The target is an Activator of Hsp90 ATPase homologue 1/2-like C-terminal domain-containing protein from Agreia.

Target sequence: MADYSRPNTSAGWDVGVRQTVLGSRKAVWAFLVGEGLPLWLGKTTKLPLVKGAAYETDDDITGRVLSVQPGVDLRVSWRPGEWNHDSTLQLSLKEADGATTISFHQQKLTSRDERKMMLGRWKGVASDLEKALKRQAK

Starting nanobody, numbered sequentially along the chain: QVQLQESGGGLVQAGGSLRLSCAASGSISSIAWSTWYRQAPGKQREWVATMFGGQPAIYASSVEGRFTLSRDNAKNTVYLQMNSLKPEDTAVYYCNLSQGGTSYWGQGTQVTVSS

This is the structural model for those sequences.
């Protein structure tokens, strides 16, 4: 029996990463929910910023918008097609000293190995976002 | 559209080694990230290893220290070196590669480890 079928804790597994980037919170938000969508959410050009709205990307990620605080916080469910479960992905922005820190926090992962995989993915996403926003600031 | 071809599977005795290859066809100029999964009969597909960008590879606990993920960017090919193989490693191994948010899958290659 694969470990995947039995959760390790009642809360599931989670992962978080943070990346400080150039730009105001407003500018970073506009990028993340616009041109930057393919870098973190999945292959898509738009995300309806309305609670309850469903989304599906061209690379088979599905979910719904769970909550939106424009310029500040976005929670979605996030499920690649090969998974048999949803996860919760939260994106938060905090501005200080002329820069913005992007935080990704993912919950409802089902194993330590799935957490390791997602940690690697979000570290790569964070790096790509930093590079993209640096180019935009020039 | 990119197609992936896994190769290098086969039958090996426990303790032996195999190297799997995942070659991308088409016009991909670089691989953004690469992942290996495996699936044994009657079990769910499980994650084996991932390499994202230029970052060090990350491995499932069951294979860490025994498997090494690498890539040859000029050939758009990803390799999984599997050492100290165990019967529990017997599975069909699948390659999953991504570029620009688009994900591609191979058809799989069988690895069988005899005791």
């Amino acid at each position: 029996m694969a470990d995947y079928s039995r959760p390790n804790t009642s809360a599931g597994w989670d992962v978080g990463v943070r990346q400080t980037v150039l730009g105001s919170r407003k500018a970073v938000w506009a990028f993340l929910v616009g041109e930057g969508l393919p870098l973190w959410l999945g292959k898509t050009t738009k995300l309806p910023l309305v609670k309850g709205a469903a989304y599906e990307t061209d690379d088979d990620i599905t979910g719904r918008v769970l909550s939106v605080q424009p310029g500040v916080d976005l929670r979605v469910s996030w499920r690649p097609g090969e998974w048999n479960h949803d996860s919760t992905l939260q994106l938060s922005l905090k501005e200080a000293d002329g820069a913005t820190t992007i935080s990704f926090h993912q919950q409802k992962l089902t194993s330590r190995d799935e957490r390791k995989m997602m940690l690697g993915r979000w570290k790569g996403v964070a790096s790509d976002l930093e590079k993209a926003l640096k180019r935009q600031a020039k | 559209q990119v197609q992936l071809q896994e190769s290098g599977g086969g039958l090996v005795q426990a303790g032996g080694s195999l190297r799997l290859s995942c070659a991308a066809s088409g016009s991909i100029s670089s691989i953004a990230w690469s992942t290996w999964y495996r699936q044994a009969p009657g079990k769910q597909r499980e994650w084996v290893a991932t390499m994202f960008g230029g970052q060090p590879a990350i491995y499932a606990s069951s294979v860490e220290g025994r498997f090494t993920l690498s890539r040859d960017n000029a050939k758009n090919t990803v390799y999984l070196q599997m050492n100290s193989l165990k019967p529990e490693d017997t599975a069909v191994y699948y390659c999953n590669l991504s570029q620009g948010g688009t994900s591609y899958w191979g058809q799989g290659t069988q690895v069988t480890v005899s005791s």

Every structure and every shift in binding described here is computed, and none has been confirmed by measurement.

The first step makes Q55E in CDR2 and G101I in CDR3, and predicted binding is about on par with the starting design. The binder's Gln55 only grazes the target's Lys123, and glutamate finds no steady partner. Gly101 lies loosely against the target's Pro38, Lys43 and Asp59, while isoleucine packs on Lys43. That added packing brings no net gain in this pairing, so the starting design remains the baseline.

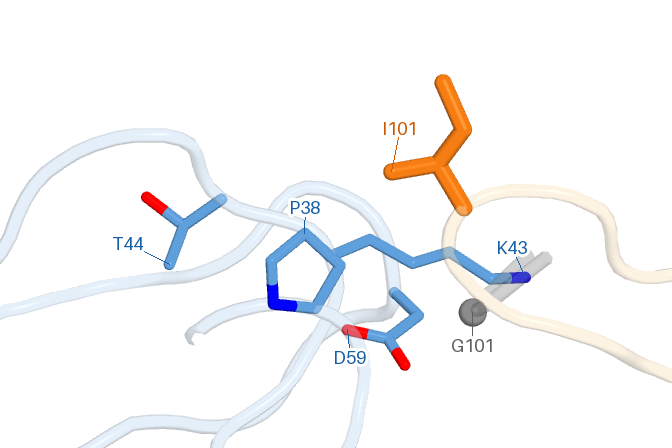
G101I near the target's Pro38, Lys43 and Asp59, with the old side chain in gray, the new one in orange and target residues in blue. These views use one predicted model apiece and draw its polar contacts as dashes; the text counts only contacts that most of the models share.

Next come F52I and I58D, both in CDR2, and the prediction is a large loss of binding. In the baseline, Phe52 packs on the target's Gly124 and Asp128, and Ile58 on its Lys116. The variant has no reliable pose, so there are no new contacts to read. Removing a ring and putting a charge in place of a hydrocarbon could each cost packing. Neither change is kept.

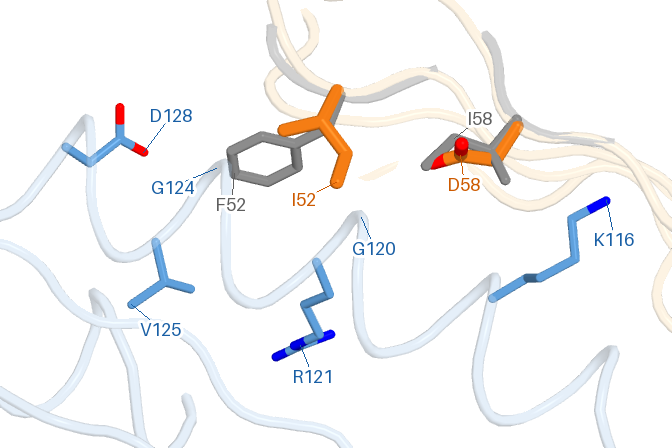
F52I and I58D laid onto the earlier design's pose, near the target's Lys116, Gly124 and Asp128.

With F52H and Y59W, again in CDR2, the target is predicted to be held much more tightly. His52 keeps the phenylalanine's packing on the target's Gly124 and Asp128, and adds hydrogen bonds to Asp128 and the Gly124 backbone. Glycine leaves a helix surface open, and a small ring with polar nitrogens plausibly suits such a spot beside a carboxylate. Trp59 makes the same backbone hydrogen bond to the target's Lys116 as tyrosine, and the binder's Trp33 gains packing on Val125. The contacts point toward histidine, though the changes are not separated. Both enter the baseline.

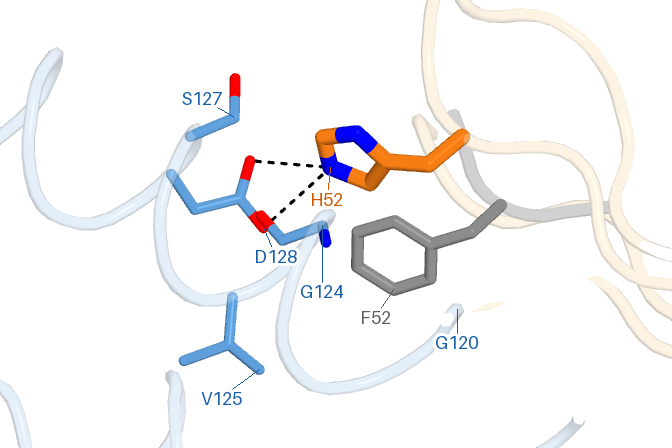
F52H beside the target's Gly124, Val125 and Asp128.

In the presence of H52Y and the CDR3 change T102E, modelled binding appears greatly diminished. Tyr52 packs on the target's Gly124 and Ser127 and hydrogen bonds to Ser127 and Asp128, but lacks histidine's bond to the Gly124 backbone. Glu102 turns a faint contact with the target's Lys43 into a salt bridge. These new polar contacts look attractive, yet the pair fails to improve on the baseline and is dropped.

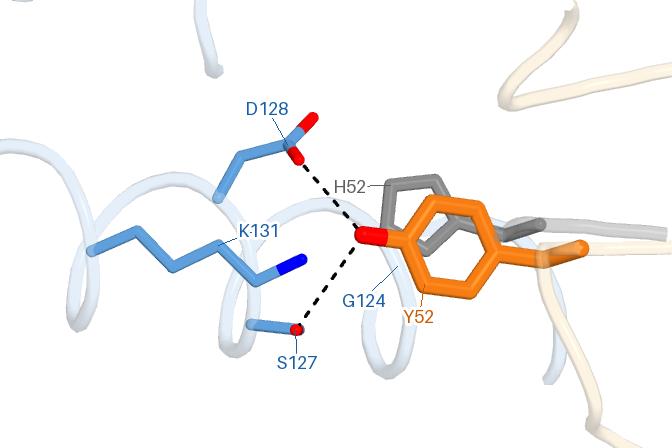
H52Y with the target's Gly124, Ser127, Asp128 and Lys131.

With H52F and I58V in place, predicted binding falls steeply. Phenylalanine cannot make histidine's hydrogen bonds to the target's Gly124 and Asp128, and valine is a carbon shorter than the isoleucine that packs on Lys116. Either could matter, but the variant's placement is too uncertain to tell. The baseline stands.

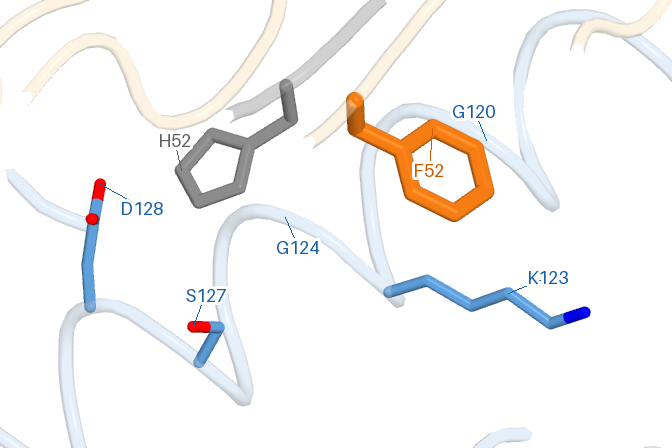
H52F near the target's Gly124, Ser127 and Asp128.

The variant carrying G100R and T102I, both in CDR3, is computed to bind far more weakly than the baseline. Arg100 brushes the target's Pro38 and Leu39 just as glycine does, and Ile102 is as marginal at Lys43 as threonine. The losses lie elsewhere: the binder's Trp33 stops packing on Val125, and His52 on Asp128. The local contacts do not explain this, and both changes are discarded.

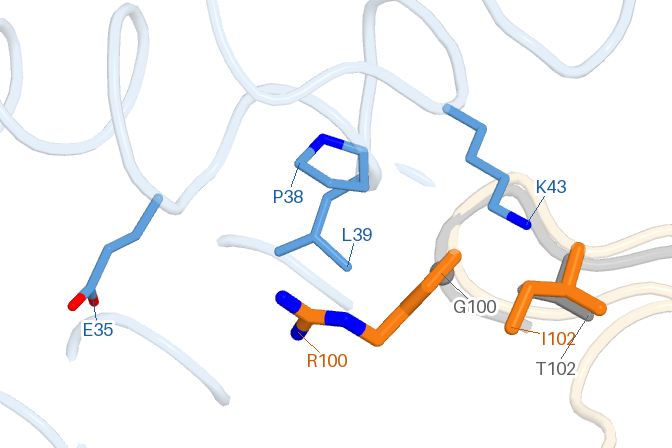
G100R and T102I near the target's Pro38, Leu39 and Lys43.

For Q55Y with G101P, the predicted effect is a sharp reduction in binding. Gln55 hardly reaches the target's Ser127, whereas tyrosine packs on Met1 and Lys123. In this baseline, Gly101 makes a backbone-to-backbone hydrogen bond with the target's Pro38. Proline, which has no amide hydrogen and restricts the loop, only packs there. The binder's Gly100 gains a backbone bond to Lys43, but His52 loses its packing on Asp128. The pair is set aside.

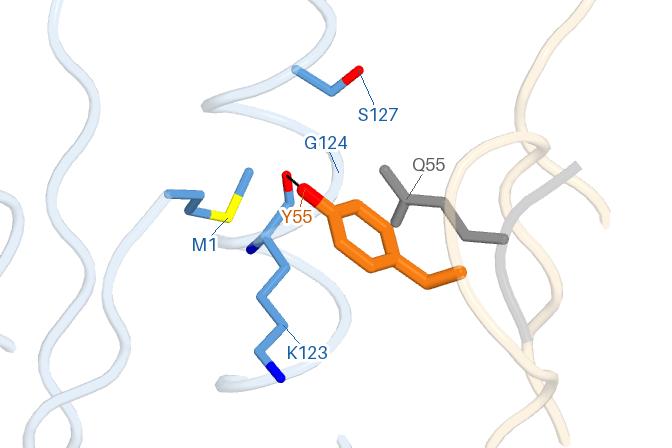
Q55Y among the target's Met1, Lys123, Gly124 and Ser127.

Should H52F and G101S be adopted, the target is expected to be held much more weakly. Phe52 packs on the target's Gly124 and Ser127 with no hydrogen bonds, and Ser101 packs on Pro38 without glycine's backbone bond. The binder's Trp33 moves from Val125 to Gly120, while its Gln44 bonds to the Glu82 backbone and its Gln99 to Asp128. These apparently do not replace what is lost, and the baseline is unchanged.

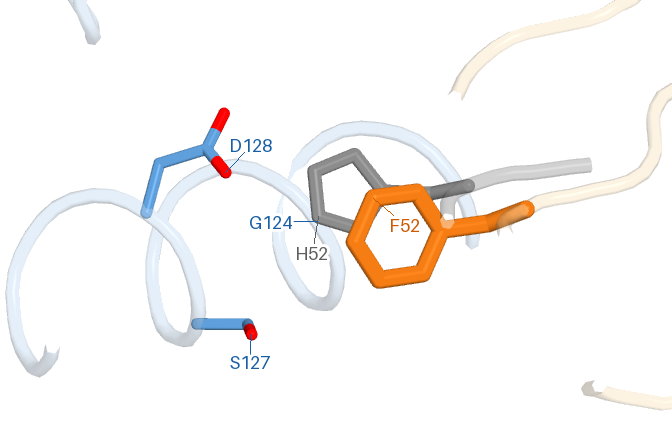
H52F against the target's Gly124, Ser127 and Asp128.

In the presence of I31D in CDR1 and H52Y, predicted binding appears much weaker. Ile31 has no steady target contact to lose, while replacing His52 disturbs a residue bonded to the target's Gly124 and Asp128. No dependable pose emerges, so the role of the added charge cannot be judged. Neither change is carried forward.

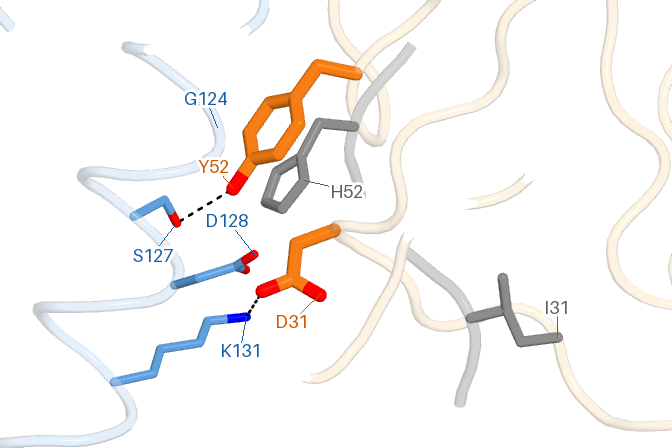
H52Y and I31D, with the target's Gly124, Ser127, Asp128 and Lys131.

With H52Y and G101S in place, computed binding drops a long way. Tyr52 packs on the target's Gly124, Ser127 and Asp128 and hydrogen bonds to the last two, but again misses the Gly124 backbone. Ser101 packs on Pro38 and Lys43, giving up its backbone bond. Elsewhere the binder's Trp33 packs on Gly120, Arg45 forms a salt bridge with Glu82, and Gln99 bonds to Asp128. The two lost bonds to the target's backbone may matter more than these gains. The baseline stays.

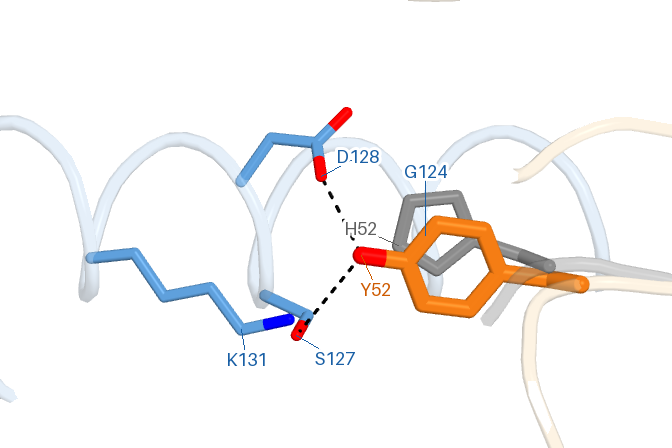
H52Y alongside the target's Gly124, Ser127 and Asp128.

The H52L and I58E variant has far weaker predicted binding than the baseline, and its pose shifts. Leu52 packs on the target's Lys123 and Gly124, with none of histidine's hydrogen bonds. Position 58 leaves the target's Lys116, its glutamate packing on Leu119 and forming a salt bridge with Lys123. The binder's Thr50 gains Gly120, and Trp33 loses Val125. The nanobody seems to settle into a less favorable register, and the pair is rejected.

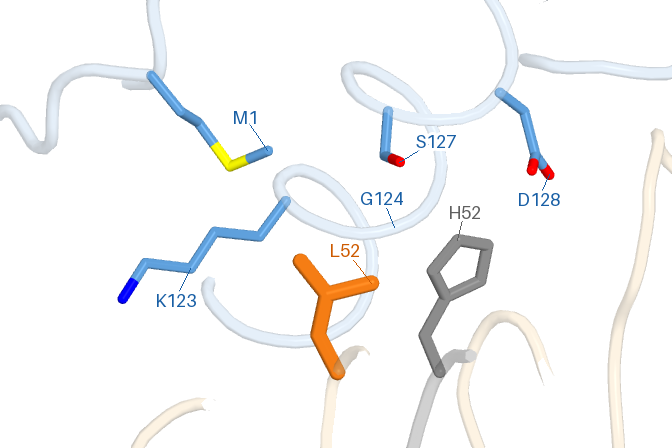
H52L near the target's Lys123, Gly124, Ser127 and Asp128.

Now take Q55G and G100Q, which are predicted to enhance binding. Gly55 has no steady target contact, but the glutamine it replaces only skims Ser127. Gln100 packs on the target's Pro38 and Leu39, which glycine hardly reaches, and the binder's Trp33 trades Val125 for Gly120. Length alone is an unlikely explanation, since arginine at position 100 made no such packing. A neutral side chain may fit better, or glycine may ease the CDR2 turn. Both changes join the baseline.

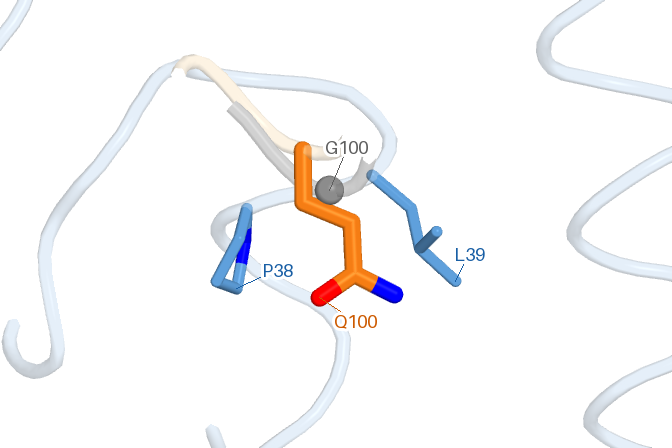
G100Q beside the target's Pro38 and Leu39.

With T35L in CDR1 and W59Y, the target is predicted to be held more tightly. Neither threonine nor leucine at position 35 touches the target steadily, and the restored Tyr59 makes the same backbone bond to the target's Lys116 as tryptophan. The contacts do not account for the gain, which might arise within the nanobody itself. Both are kept, so tryptophan at position 59 is evidently dispensable here.

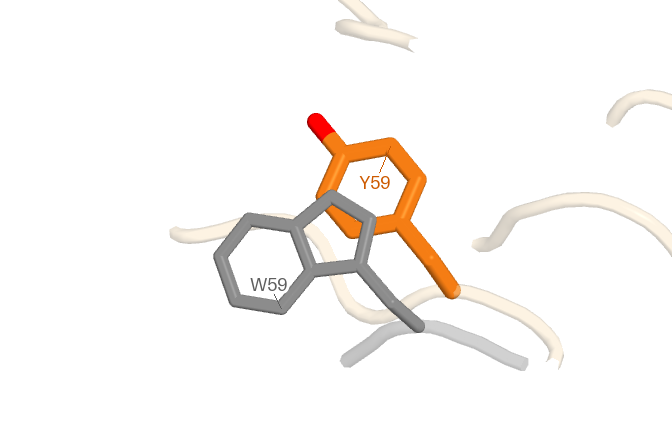
W59Y, with no target residue close enough to be drawn.

In the presence of W33D in CDR1 and Y59D, modelled binding appears severely reduced. Trp33 by now packs on the target's Arg121 and Gly124, whereas aspartate scarcely reaches Arg121. The binder's Asp59 keeps its backbone bond to Lys116 and adds a salt bridge. The pose shifts: His52 loses both hydrogen bonds and its packing on Asp128, picking up Arg121, while the binder's Pro56 and Ile58 pack on Lys123 and Lys116. The broad indole may help hold histidine in register. The baseline is retained.

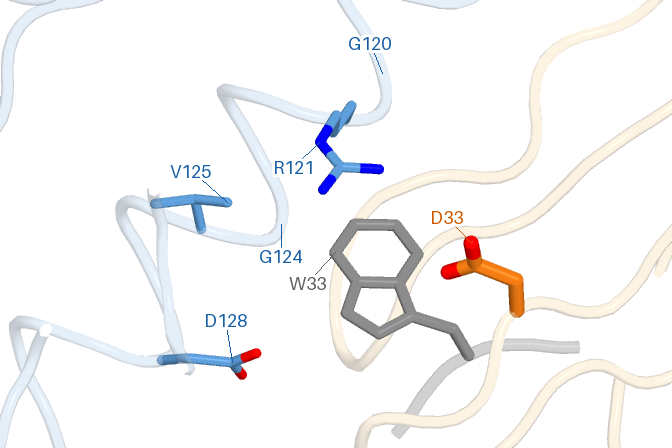
W33D near the target's Gly120, Arg121 and Gly124.

With Y59D and G101T in place, predicted binding falls heavily. The binder's Asp59 again adds a salt bridge to its backbone bond with the target's Lys116, but the framework's Glu64 loses its own bridge to that lysine, so the two acids may be competing. Thr101 gives up glycine's backbone bond with the target's Pro38 and only grazes Lys43. Neither change is adopted.

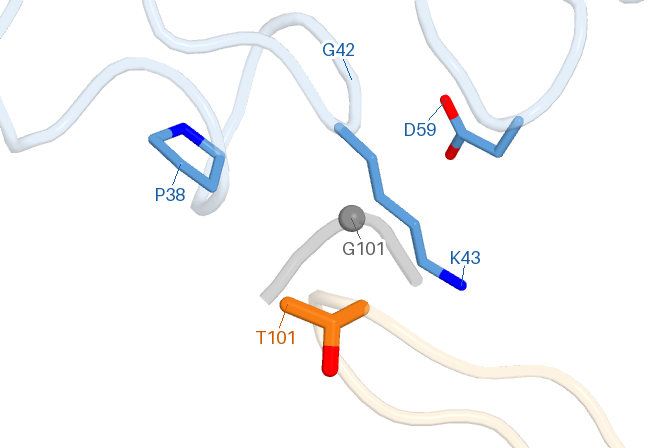
G101T near the target's Pro38, Lys43 and Asp59.

The variant with I58L and Y59R is computed to bind much more weakly than the baseline. Ile58 at this point rests lightly near the target's Lys116, Met117 and Gly120, and leucine packs on Gly120. Arg59 preserves the backbone bond to Lys116. No lost contact explains the result, though a positive charge near that lysine may be unwelcome. The pair is left behind.

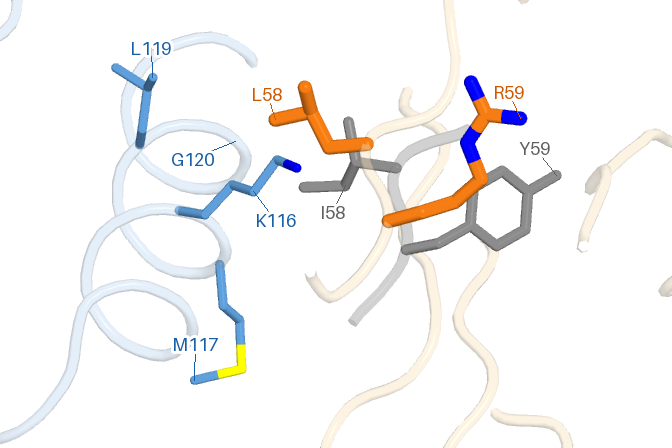
I58L and Y59R near the target's Lys116, Met117, Leu119 and Gly120.

For G101S and S103Y, both in CDR3, the prediction is reduced binding. Ser101 loses the backbone bond to the target's Pro38 and only brushes that residue and Lys43. Tyr103, like the serine before it, just reaches the target's Asp59, and adds a glancing contact with Arg121. A hydrogen bond seems to be exchanged for little, and the baseline holds.

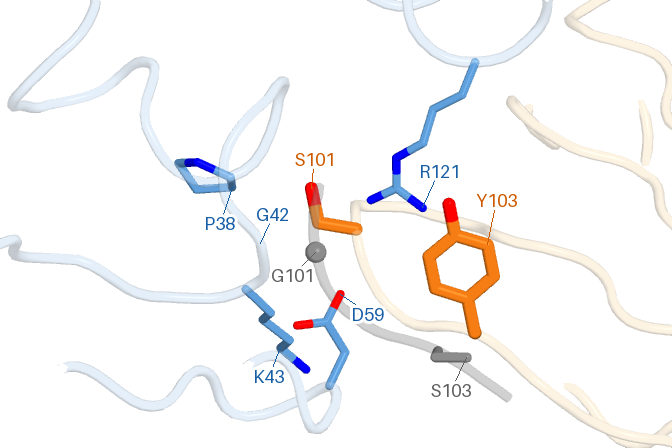
G101S and S103Y near the target's Pro38, Lys43, Asp59 and Arg121.

The best design is therefore the baseline reached with T35L and W59Y. It differs from the start by T35L, F52H, Q55G and G100Q, has a confidently modelled interface, and is predicted to bind far better.

Final sequence: QVQLQESGGGLVQAGGSLRLSCAASGSISSIAWSLWYRQAPGKQREWVATMHGGGPAIYASSVEGRFTLSRDNAKNTVYLQMNSLKPEDTAVYYCNLSQQGTSYWGQGTQVTVSS

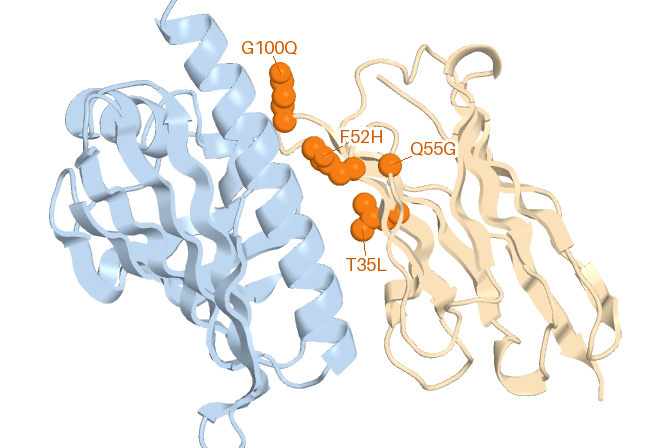
The whole final complex, with the target in pale blue, the binder in pale orange and side chains that differ from the start as orange spheres.

The predictions favor a binder that covers the target's helical surface from Asp113 to Asp128. At one end, the framework's Trp47 packs on Asp113, Lys116 and Met117, Ser61 hydrogen bonds to Asp113, and Glu64 pairs with Lys116. These binder residues are never varied, nor is Gln44, which bonds to the target's Glu82 backbone, so their case rests on contacts alone. At the other end, the models favor a broad aromatic at binder position 33, over Arg121 and Gly124, and histidine at 52, the only residue tried there that bonds to both the Gly124 backbone and Asp128. Binder position 59 contributes its backbone and does well with an uncharged aromatic. In CDR3, glycine at 101 allows the backbone bond with the target's Pro38, and glutamine suits 100, in company with Gly55.

The predictions argue against replacing His52, adding a side chain at 101 once that backbone bond has formed, or disturbing Ile58. They also discourage chasing the target's lysines with acids, since every variant that gains such a salt bridge fares much worse. Because the changes all come in pairs, these preferences are inferences from recurring patterns.